# Fitting a minibinder to a type II 3-dehydroquinate dehydratase

The target, a type II 3-dehydroquinate dehydratase from Lachnospiraceae: MSKFLMLHGYGHDMMGKNPNGKHGSTTMEMLDDMLLKKAKELNVEVESFQNNDTKVVSDRIFSASAEFDGILFNPASWMDNGQDLCEALDKCTIPVLEIHLGNFNKKDTVTNVIAPHVTGILSGFGEQVYPLGLEVLNTYLKNR

The starting binder, 68 residues long: SPELFVLISDPAIQGMSPEERRALAEALAAAAFSMSPNNDIQRVSVYFVEREGDEPKLTRVRVDRVRQ

Modelled complex:
Amino acid sequence: MSKFLMLHGYGHDMMGKNPNGKHGSTTMEMLDDMLLKKAKELNVEVESFQNNDTKVVSDRIFSASAEFDGILFNPASWMDNGQDLCEALDKCTIPVLEIHLGNFNKKDTVTNVIAPHVTGILSGFGEQVYPLGLEVLNTYLKNR
Amino acid sequence: SPELFVLISDPAIQGMSPEERRALAEALAAAAFSMSPNNDIQRVSVYFVEREGDEPKLTRVRVDRVRQ
Repeated sequence: MSKFLMLHGYGHDMMGKNPNGKHGSTTMEMLDDMLLKKAKELNVEVESFQNNDTKVVSDRIFSASAEFDGILFNPASWMDNGQDLCEALDKCTIPVLEIHLGNFNKKDTVTNVIAPHVTGILSGFGEQVYPLGLEVLNTYLKNR
Repeated sequence: SPELFVLISDPAIQGMSPEERRALAEALAAAAFSMSPNNDIQRVSVYFVEREGDEPKLTRVRVDRVRQ
């Protein structure tokens, strides 16, 4: 049975708590619930993690290859300034699927400081990118 | 049109034939097309990043949703 880590990004512990916020009323807890439902449908396990300190997140990434078969990662603003995570991502031996709620392909995607250090990127479709990412990552593992 | 983009940079995909890339892209697209109760995805584009020395090369495989 495959096991996945959902790695939430900077500030996602406060997602949905500002009604005028970038992602409306969607909370990290709601996204975790969507992922758990999808994981059950796929007969896989998912565990979530969030912390705003890149040192803590790097330690989690360093340990992940021994515990998980793949990582879903929404880096949030670390897309712009998350260089401190790159060493841990480079040493990761399991696939890391970077996900984003918005369609960033309408911008130069090569400016994402995380992108060179992950296995793949999936973007768009709002909150649905989370269960979609789990399905895509699980399918990738089975078909590569 | 709503389009899902998947970028893949993985040692595991290096040296895949065009047929192997097509098959993987079709599997990922099928997963994406089946997923959302309100899903309007009409196309999945999978970009395969390959290394030729120090320069990346991108190969795009496009999968359009087939109406049944």

The site combines a target strand, G120 to S123, with the loops on either side and a helix carrying L132, E135, V136, T139, Y140 and N143. The binder's first strand runs alongside the target strand, while its first helix lies against the target helix. Between these two binder elements is a loop whose D10 forms a hydrogen bond with target Y140 and a salt bridge with target R144.

All structures and binding outcomes here come from computation, not from measurement. Each mutant is built on, and compared with, the best design so far, which we call the reference. Every change is made in the binder.

## The paired strands

The first mutant is V6L, and its predicted effect is strongly positive. The valine in the binder's first strand only grazes target I121 and L122, whereas leucine rests against L122 and reaches V136 on the target helix. Binder P2 also picks up a contact with target F125. Leucine's extra length probably fills hydrophobic space between the target's strand and helix. V6L becomes the reference.

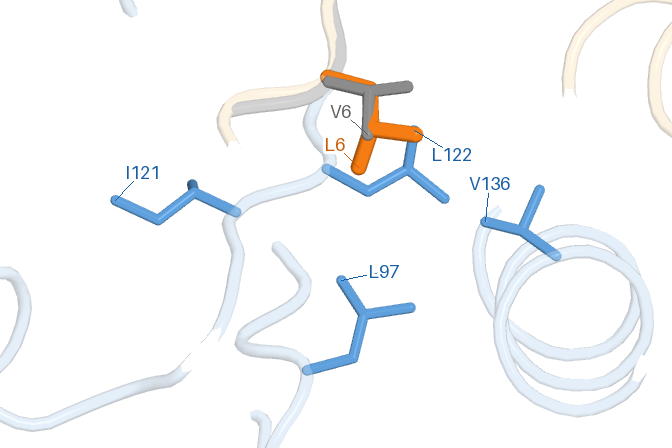
V6L beside target L97, I121, L122 and V136, with the old side chain in gray, the new one in orange and the target's residues in blue. The close-ups each come from a single predicted structure, whose polar contacts are dashed; the discussion ignores those that don't recur across predictions.

Next door, L7M has essentially no predicted effect. Both residues lie against target I121 and form a backbone hydrogen bond with it. That bond needs no particular side chain, and methionine seems to be an adequate hydrophobic substitute. The reference keeps L7.

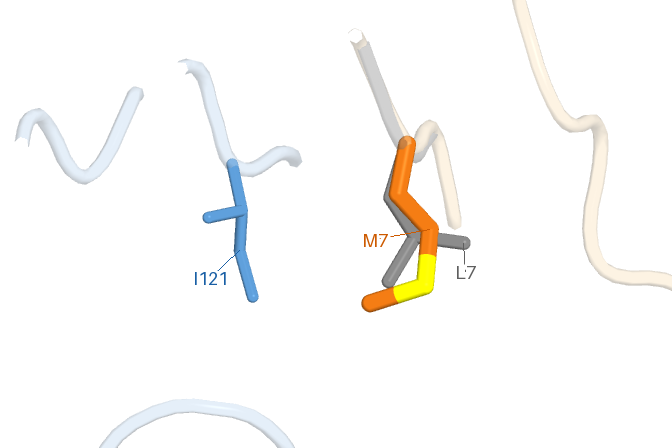
L7M with target I121.

## The binder helix at Y140 and N143

For L24H, the predicted effect is strongly negative. L24, in the binder's first helix, sits against target Y140 and N143, and histidine holds on to N143 alone. Binder M16 also loses target R144, and binder L28 loses target V136. A flat, polar ring is probably a poor replacement for leucine against the tyrosine.

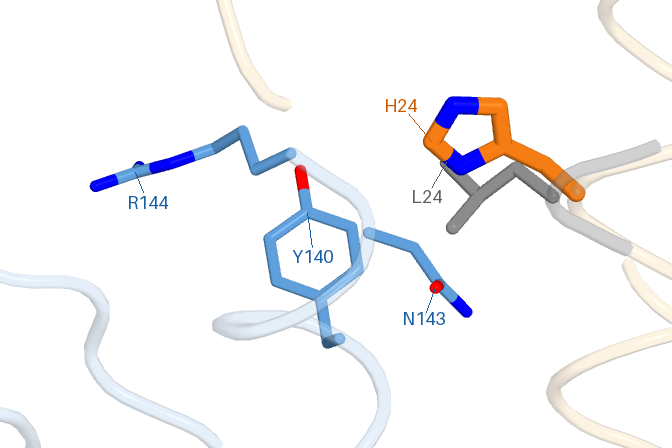
L24H near target Y140, N143 and R144.

Pairing L24Q with I41L also has a large negative predicted effect. Glutamine keeps target Y140 but lets go of N143, while loop position 41 touches target F125 with either side chain. Binder P2, M16 and A31 lose their contacts with target F125, R144 and T139, respectively. The polar glutamine is a natural suspect, though this mutant cannot separate the changes.

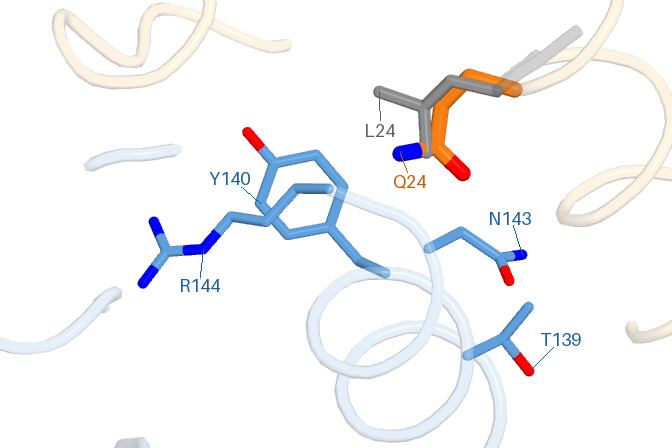
L24Q among target T139, Y140, N143 and R144.

## Along the first strand and its neighbors

F5S and L6F together have a strongly negative predicted effect. Serine gives up the phenylalanine's contact with target N105 and only skims I121 and L122. The new F6 keeps target V136 but trades L122 for L97 and G120, and binder P2 and L7 lose their side-chain contacts with target F125 and I121. The ring may be too bulky here, or serine may weaken the strand. Neither change is kept.

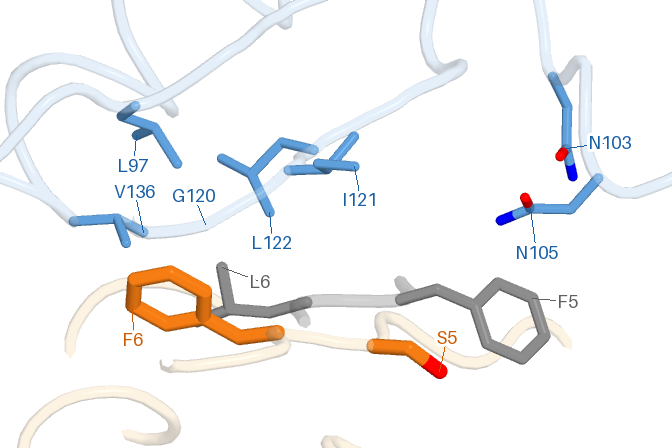
L6F and F5S with target L97, N103, N105, G120, I121, L122 and V136.

The predicted effect of combining F5W, L7H and L24F is negative by a wide margin. Tryptophan switches from target N105 to N103 and gains a backbone hydrogen bond with S123. H7 retains the backbone bond to target I121 but loses the side-chain contact, and F24 still meets target Y140 and N143. Elsewhere, binder L4, L28 and A31 lose target F125, Y140 and T139, respectively. The added hydrogen bond apparently cannot make up for the lost packing.

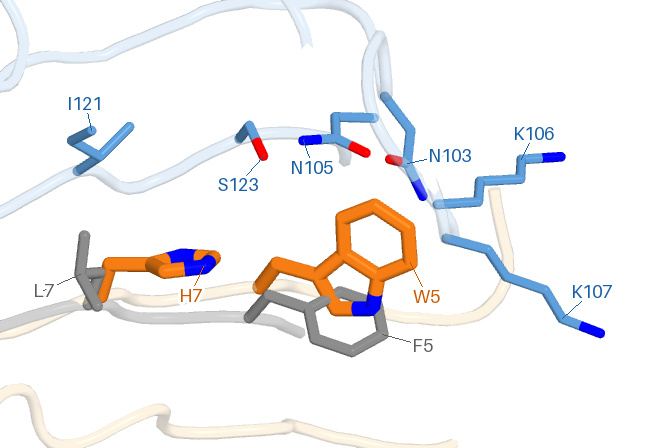
F5W and L7H with target N103, N105, K106, K107, I121 and S123.

Just ahead of the strand, P2I gives a large negative predicted effect. Proline leans on target F125, while isoleucine finds no lasting partner. Proline also restricts the backbone, so it may help position the start of the chain. The lost contact alone does not clearly explain so large a drop.

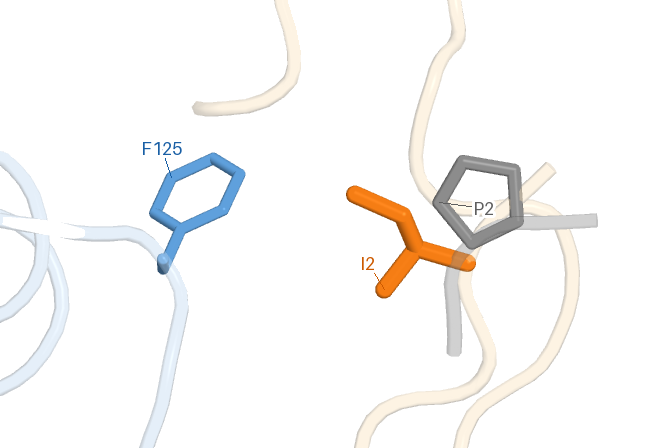
P2I and target F125.

## Around Y140

With L24T, the predicted effect is strongly negative. Threonine makes no persistent contact where leucine reaches target Y140 and N143, and binder L4 and M16 lose target F125 and R144. It is probably too short and polar to span the gap. As with histidine, a change at this position alone disturbs contacts some way off.

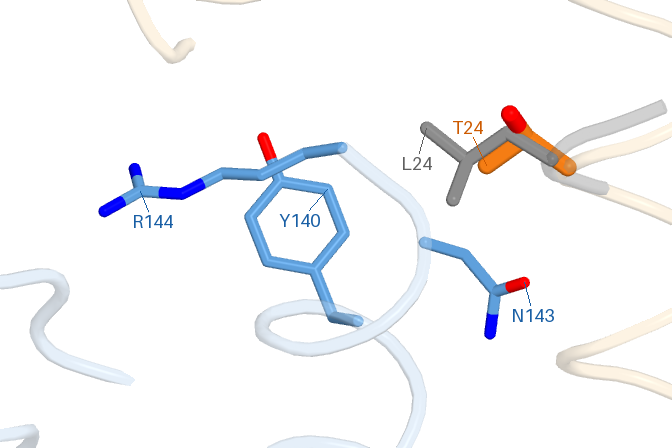
L24T facing target Y140, N143 and R144.

I8M plus L24G has a heavily negative predicted effect. In the reference, both binder residues touch target Y140, one from the strand and one from the helix. The mutant cannot be placed reliably on the target, so there are no new contacts to read. Glycine removes a side chain and tends to destabilize helices, which may contribute, but the methionine could matter too.

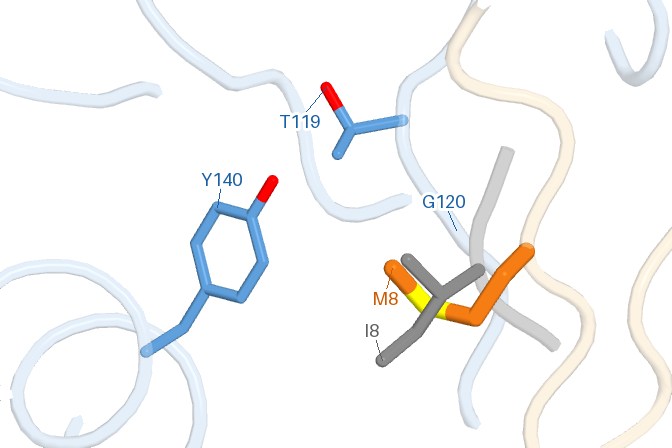
I8M near target T119, G120 and Y140.

## The middle of the binder helix

A31I has a positive predicted effect. Alanine touches only target T139, while isoleucine nestles among L132, E135, V136 and T139, probably filling a hollow along the target helix. The interface adjusts around it: binder L4 gains target G124, A32 gains L132 and M35 gains F125. In exchange, binder P2, L6 and L7 lose side-chain contacts with target F125, V136 and I121, respectively. A31I joins V6L in the reference.

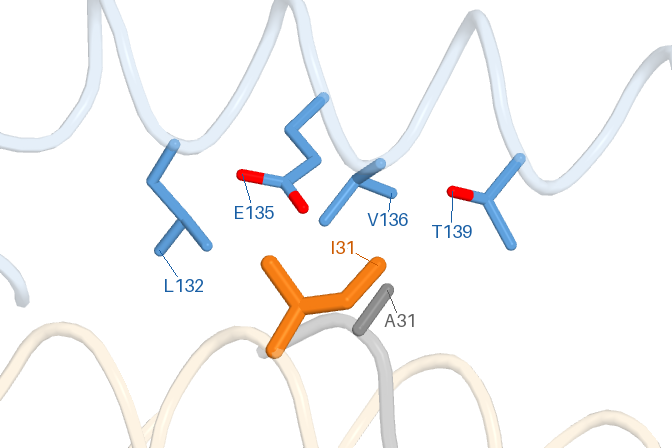
A31I with target L132, E135, V136 and T139.

## The strand and the loop that follows it

E3S, I8S and M16T together produce a strongly negative predicted effect. Position 3 goes from brushing target N103 and G124 to forming a backbone hydrogen bond with S123. However, S8 loses target Y140 and T16 loses target R144. The binder shifts, bringing its A32 to target F125 and pulling its L4 off target G124, F125 and L132. Small polar residues at 8 and 16 may leave too little packing to hold it in place.

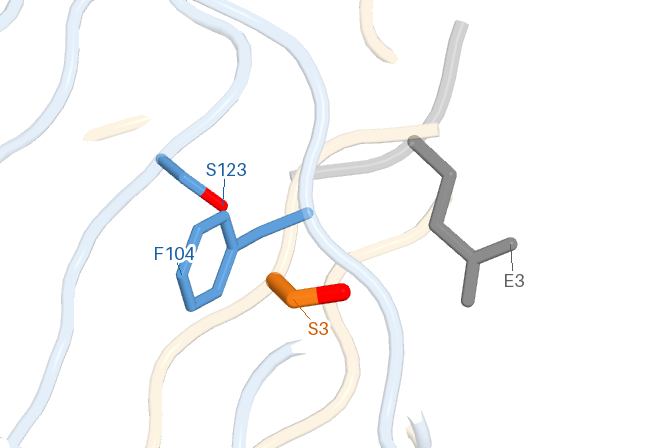
E3S with target F104 and S123, with the old binder laid onto the new pose.

For L7I, S9Q and M16Y, the combined predicted effect is positive. I7 keeps the backbone bond to target I121 and restores side-chain contact there. Q9 preserves serine's backbone bond to target T119, adds hydrogen bonds to the backbone of A115 and V118, and lies along V118 and T119. Y16 only brushes target N143 and R144, where methionine rests on R144, and binder I13 loses R144 as well. Glutamine's reach into the target loop is a plausible source of the gain, but no mutant isolates it. All three changes enter the reference.

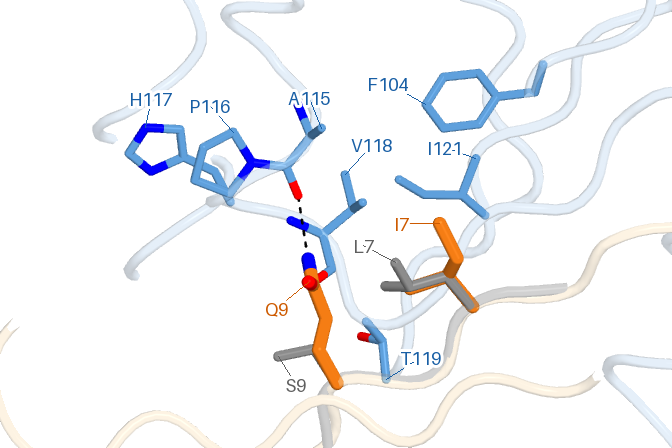
S9Q and L7I with target F104, A115, P116, H117, V118, T119 and I121.

## Across the target helix and F125

The predicted effect of Y16E with I31D is negative. E16, like the tyrosine, makes only glancing contact with target R144. D31 forms a hydrogen bond with target T139 but abandons L132 and V136, and it puts a negative charge beside E135. Binder L24 regains target N143. Charge repulsion and lost hydrophobic contact likely outweigh these gains, though the share due to Y16E is unknown.

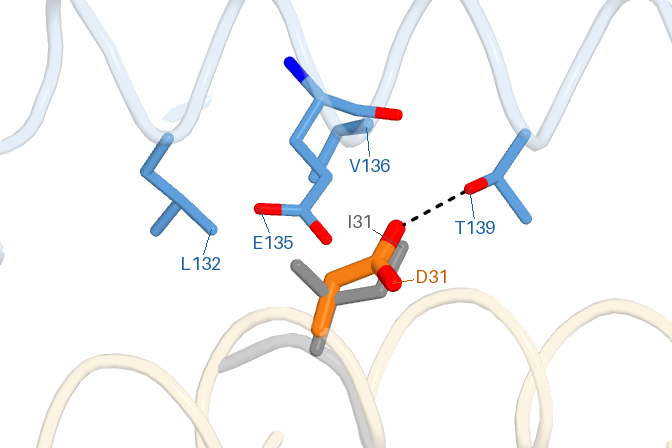
I31D with target L132, E135, V136 and T139.

A mutant carrying L24Y, I41V and R51K has a large negative predicted effect. In the reference, binder L24 meets target Y140, I41 meets target F125, and R51, on the second strand, grazes target P116. No dependable binding arrangement emerges for the mutant, so contacts cannot identify the cause. The result does fit the earlier losses whenever L24 is replaced.

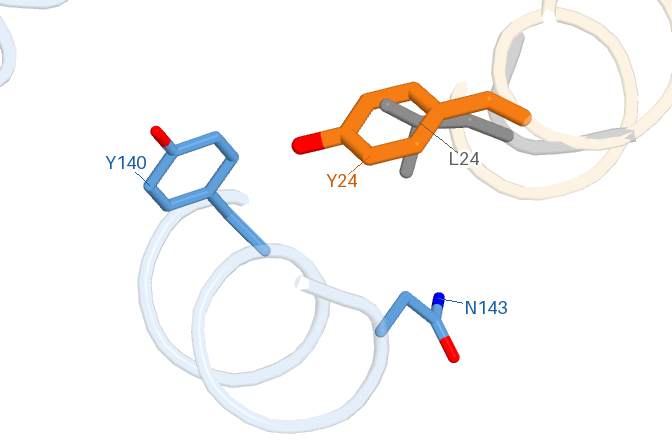
L24Y near target Y140 and N143.

With L4Y, D10E and L24G, the predicted effect is sharply negative. These changes alter binder L4 against target L122, G124 and F125, binder D10 with its bonds to target Y140 and R144, and binder L24 against Y140. The mutant's position on the target is too uncertain to interpret. Any of the changes could contribute, since even aspartate to glutamate moves the charged group.

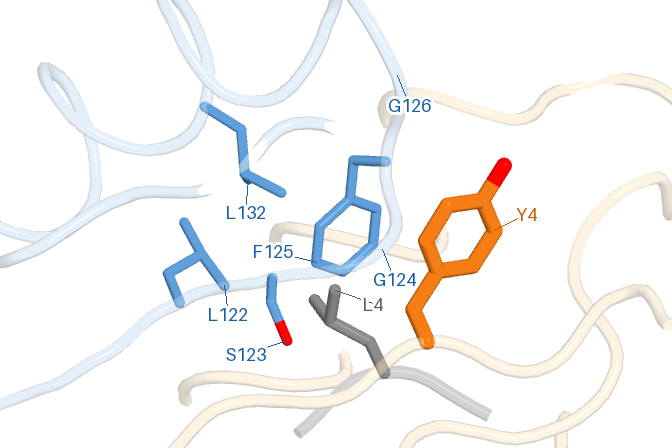
L4Y among target L122, S123, G124, F125, G126 and L132.

## The flank of the binder helix

A27I with S34R has a positive predicted effect. Neither original residue makes a consistent contact with the target. I27 now reaches target N143, and R34 forms a salt bridge with target E135, although it also comes near the positive charge of target K38. Binder L28 loses target V136. The longer side chains probably widen the interface, but their separate contributions are unknown. Both are carried into the reference.

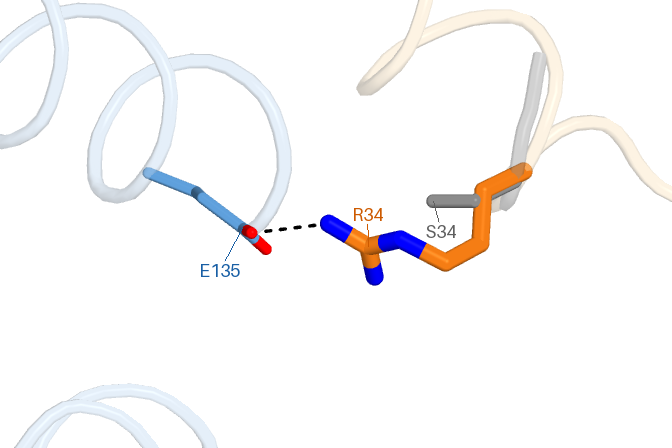
S34R and target E135.

## Positions facing S123 and F125

F5V leaves predicted binding about the same, a neutral effect. In this reference, binder F5 engages the target through a backbone hydrogen bond with S123, and valine preserves it. Binder L58 loses target K106 at no apparent cost. The aromatic ring seems dispensable in this setting, but with nothing gained, the reference keeps F5.

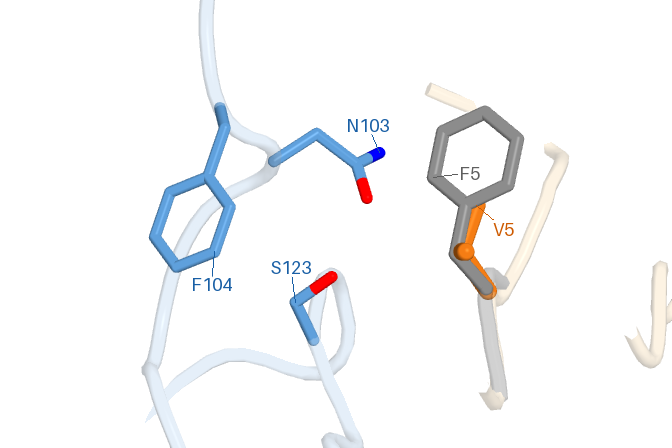
F5V with target N103, F104 and S123.

Combining F5V with I41V is also neutral in its predicted effect. V5 maintains the backbone bond to target S123, and V41 touches target F125 just as isoleucine does. This tolerance suggests that I41V is not the main problem in the earlier mutant with L24Y and R51K. The reference stays as it is.

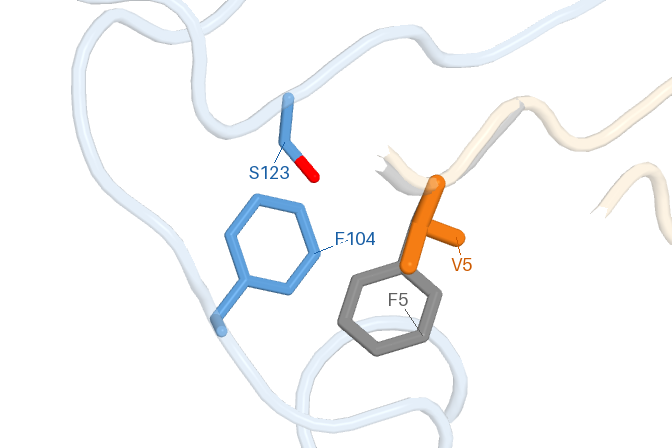
F5V with target F104 and S123.

## The complete interface

The best design overall carries V6L, L7I, S9Q, M16Y, A27I, A31I and S34R. Its predicted binding is far better than that of the starting design, and its interface is modelled with confidence.

Its sequence: SPELFLIIQDPAIQGYSPEERRALAEILAAIAFRMSPNNDIQRVSVYFVEREGDEPKLTRVRVDRVRQ

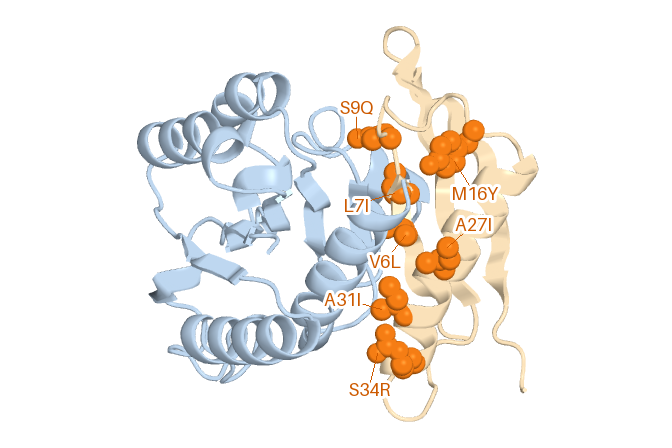
The whole final complex, with the target in pale blue, the binder in pale orange and the side chains that differ from the start as orange spheres.

## What this target wants

The predictions favor a binder strand that pairs with target I121 and S123 and brings hydrophobic side chains with it: leucine at 4 and 6 against target L122, and an aliphatic residue at 7 against target I121. Position 5 accepts phenylalanine or valine, and position 41 accepts isoleucine or valine against target F125. In the loop, the best design uses Q9 to reach the target backbone at A115 and V118, and retains D10 for target Y140 and R144.

Along the target helix, the predictions favor leucine at binder position 24, joined by I8 and L28 around target Y140, and isoleucine at 31 between target L132 and T139. Binder I27 and R34, tested only as a pair, extend that surface to target N143 and E135.

They disfavor replacing L24, since every mutant that does so fares much worse, and P2I is costly where it is tested. Mutants with small polar residues at 8 and 16, or an acid at 31 beside target E135, also lose ground, as does the one with phenylalanine at 6 and serine at 5. In these models, a new hydrogen bond does not pay for widespread loss of hydrophobic contact.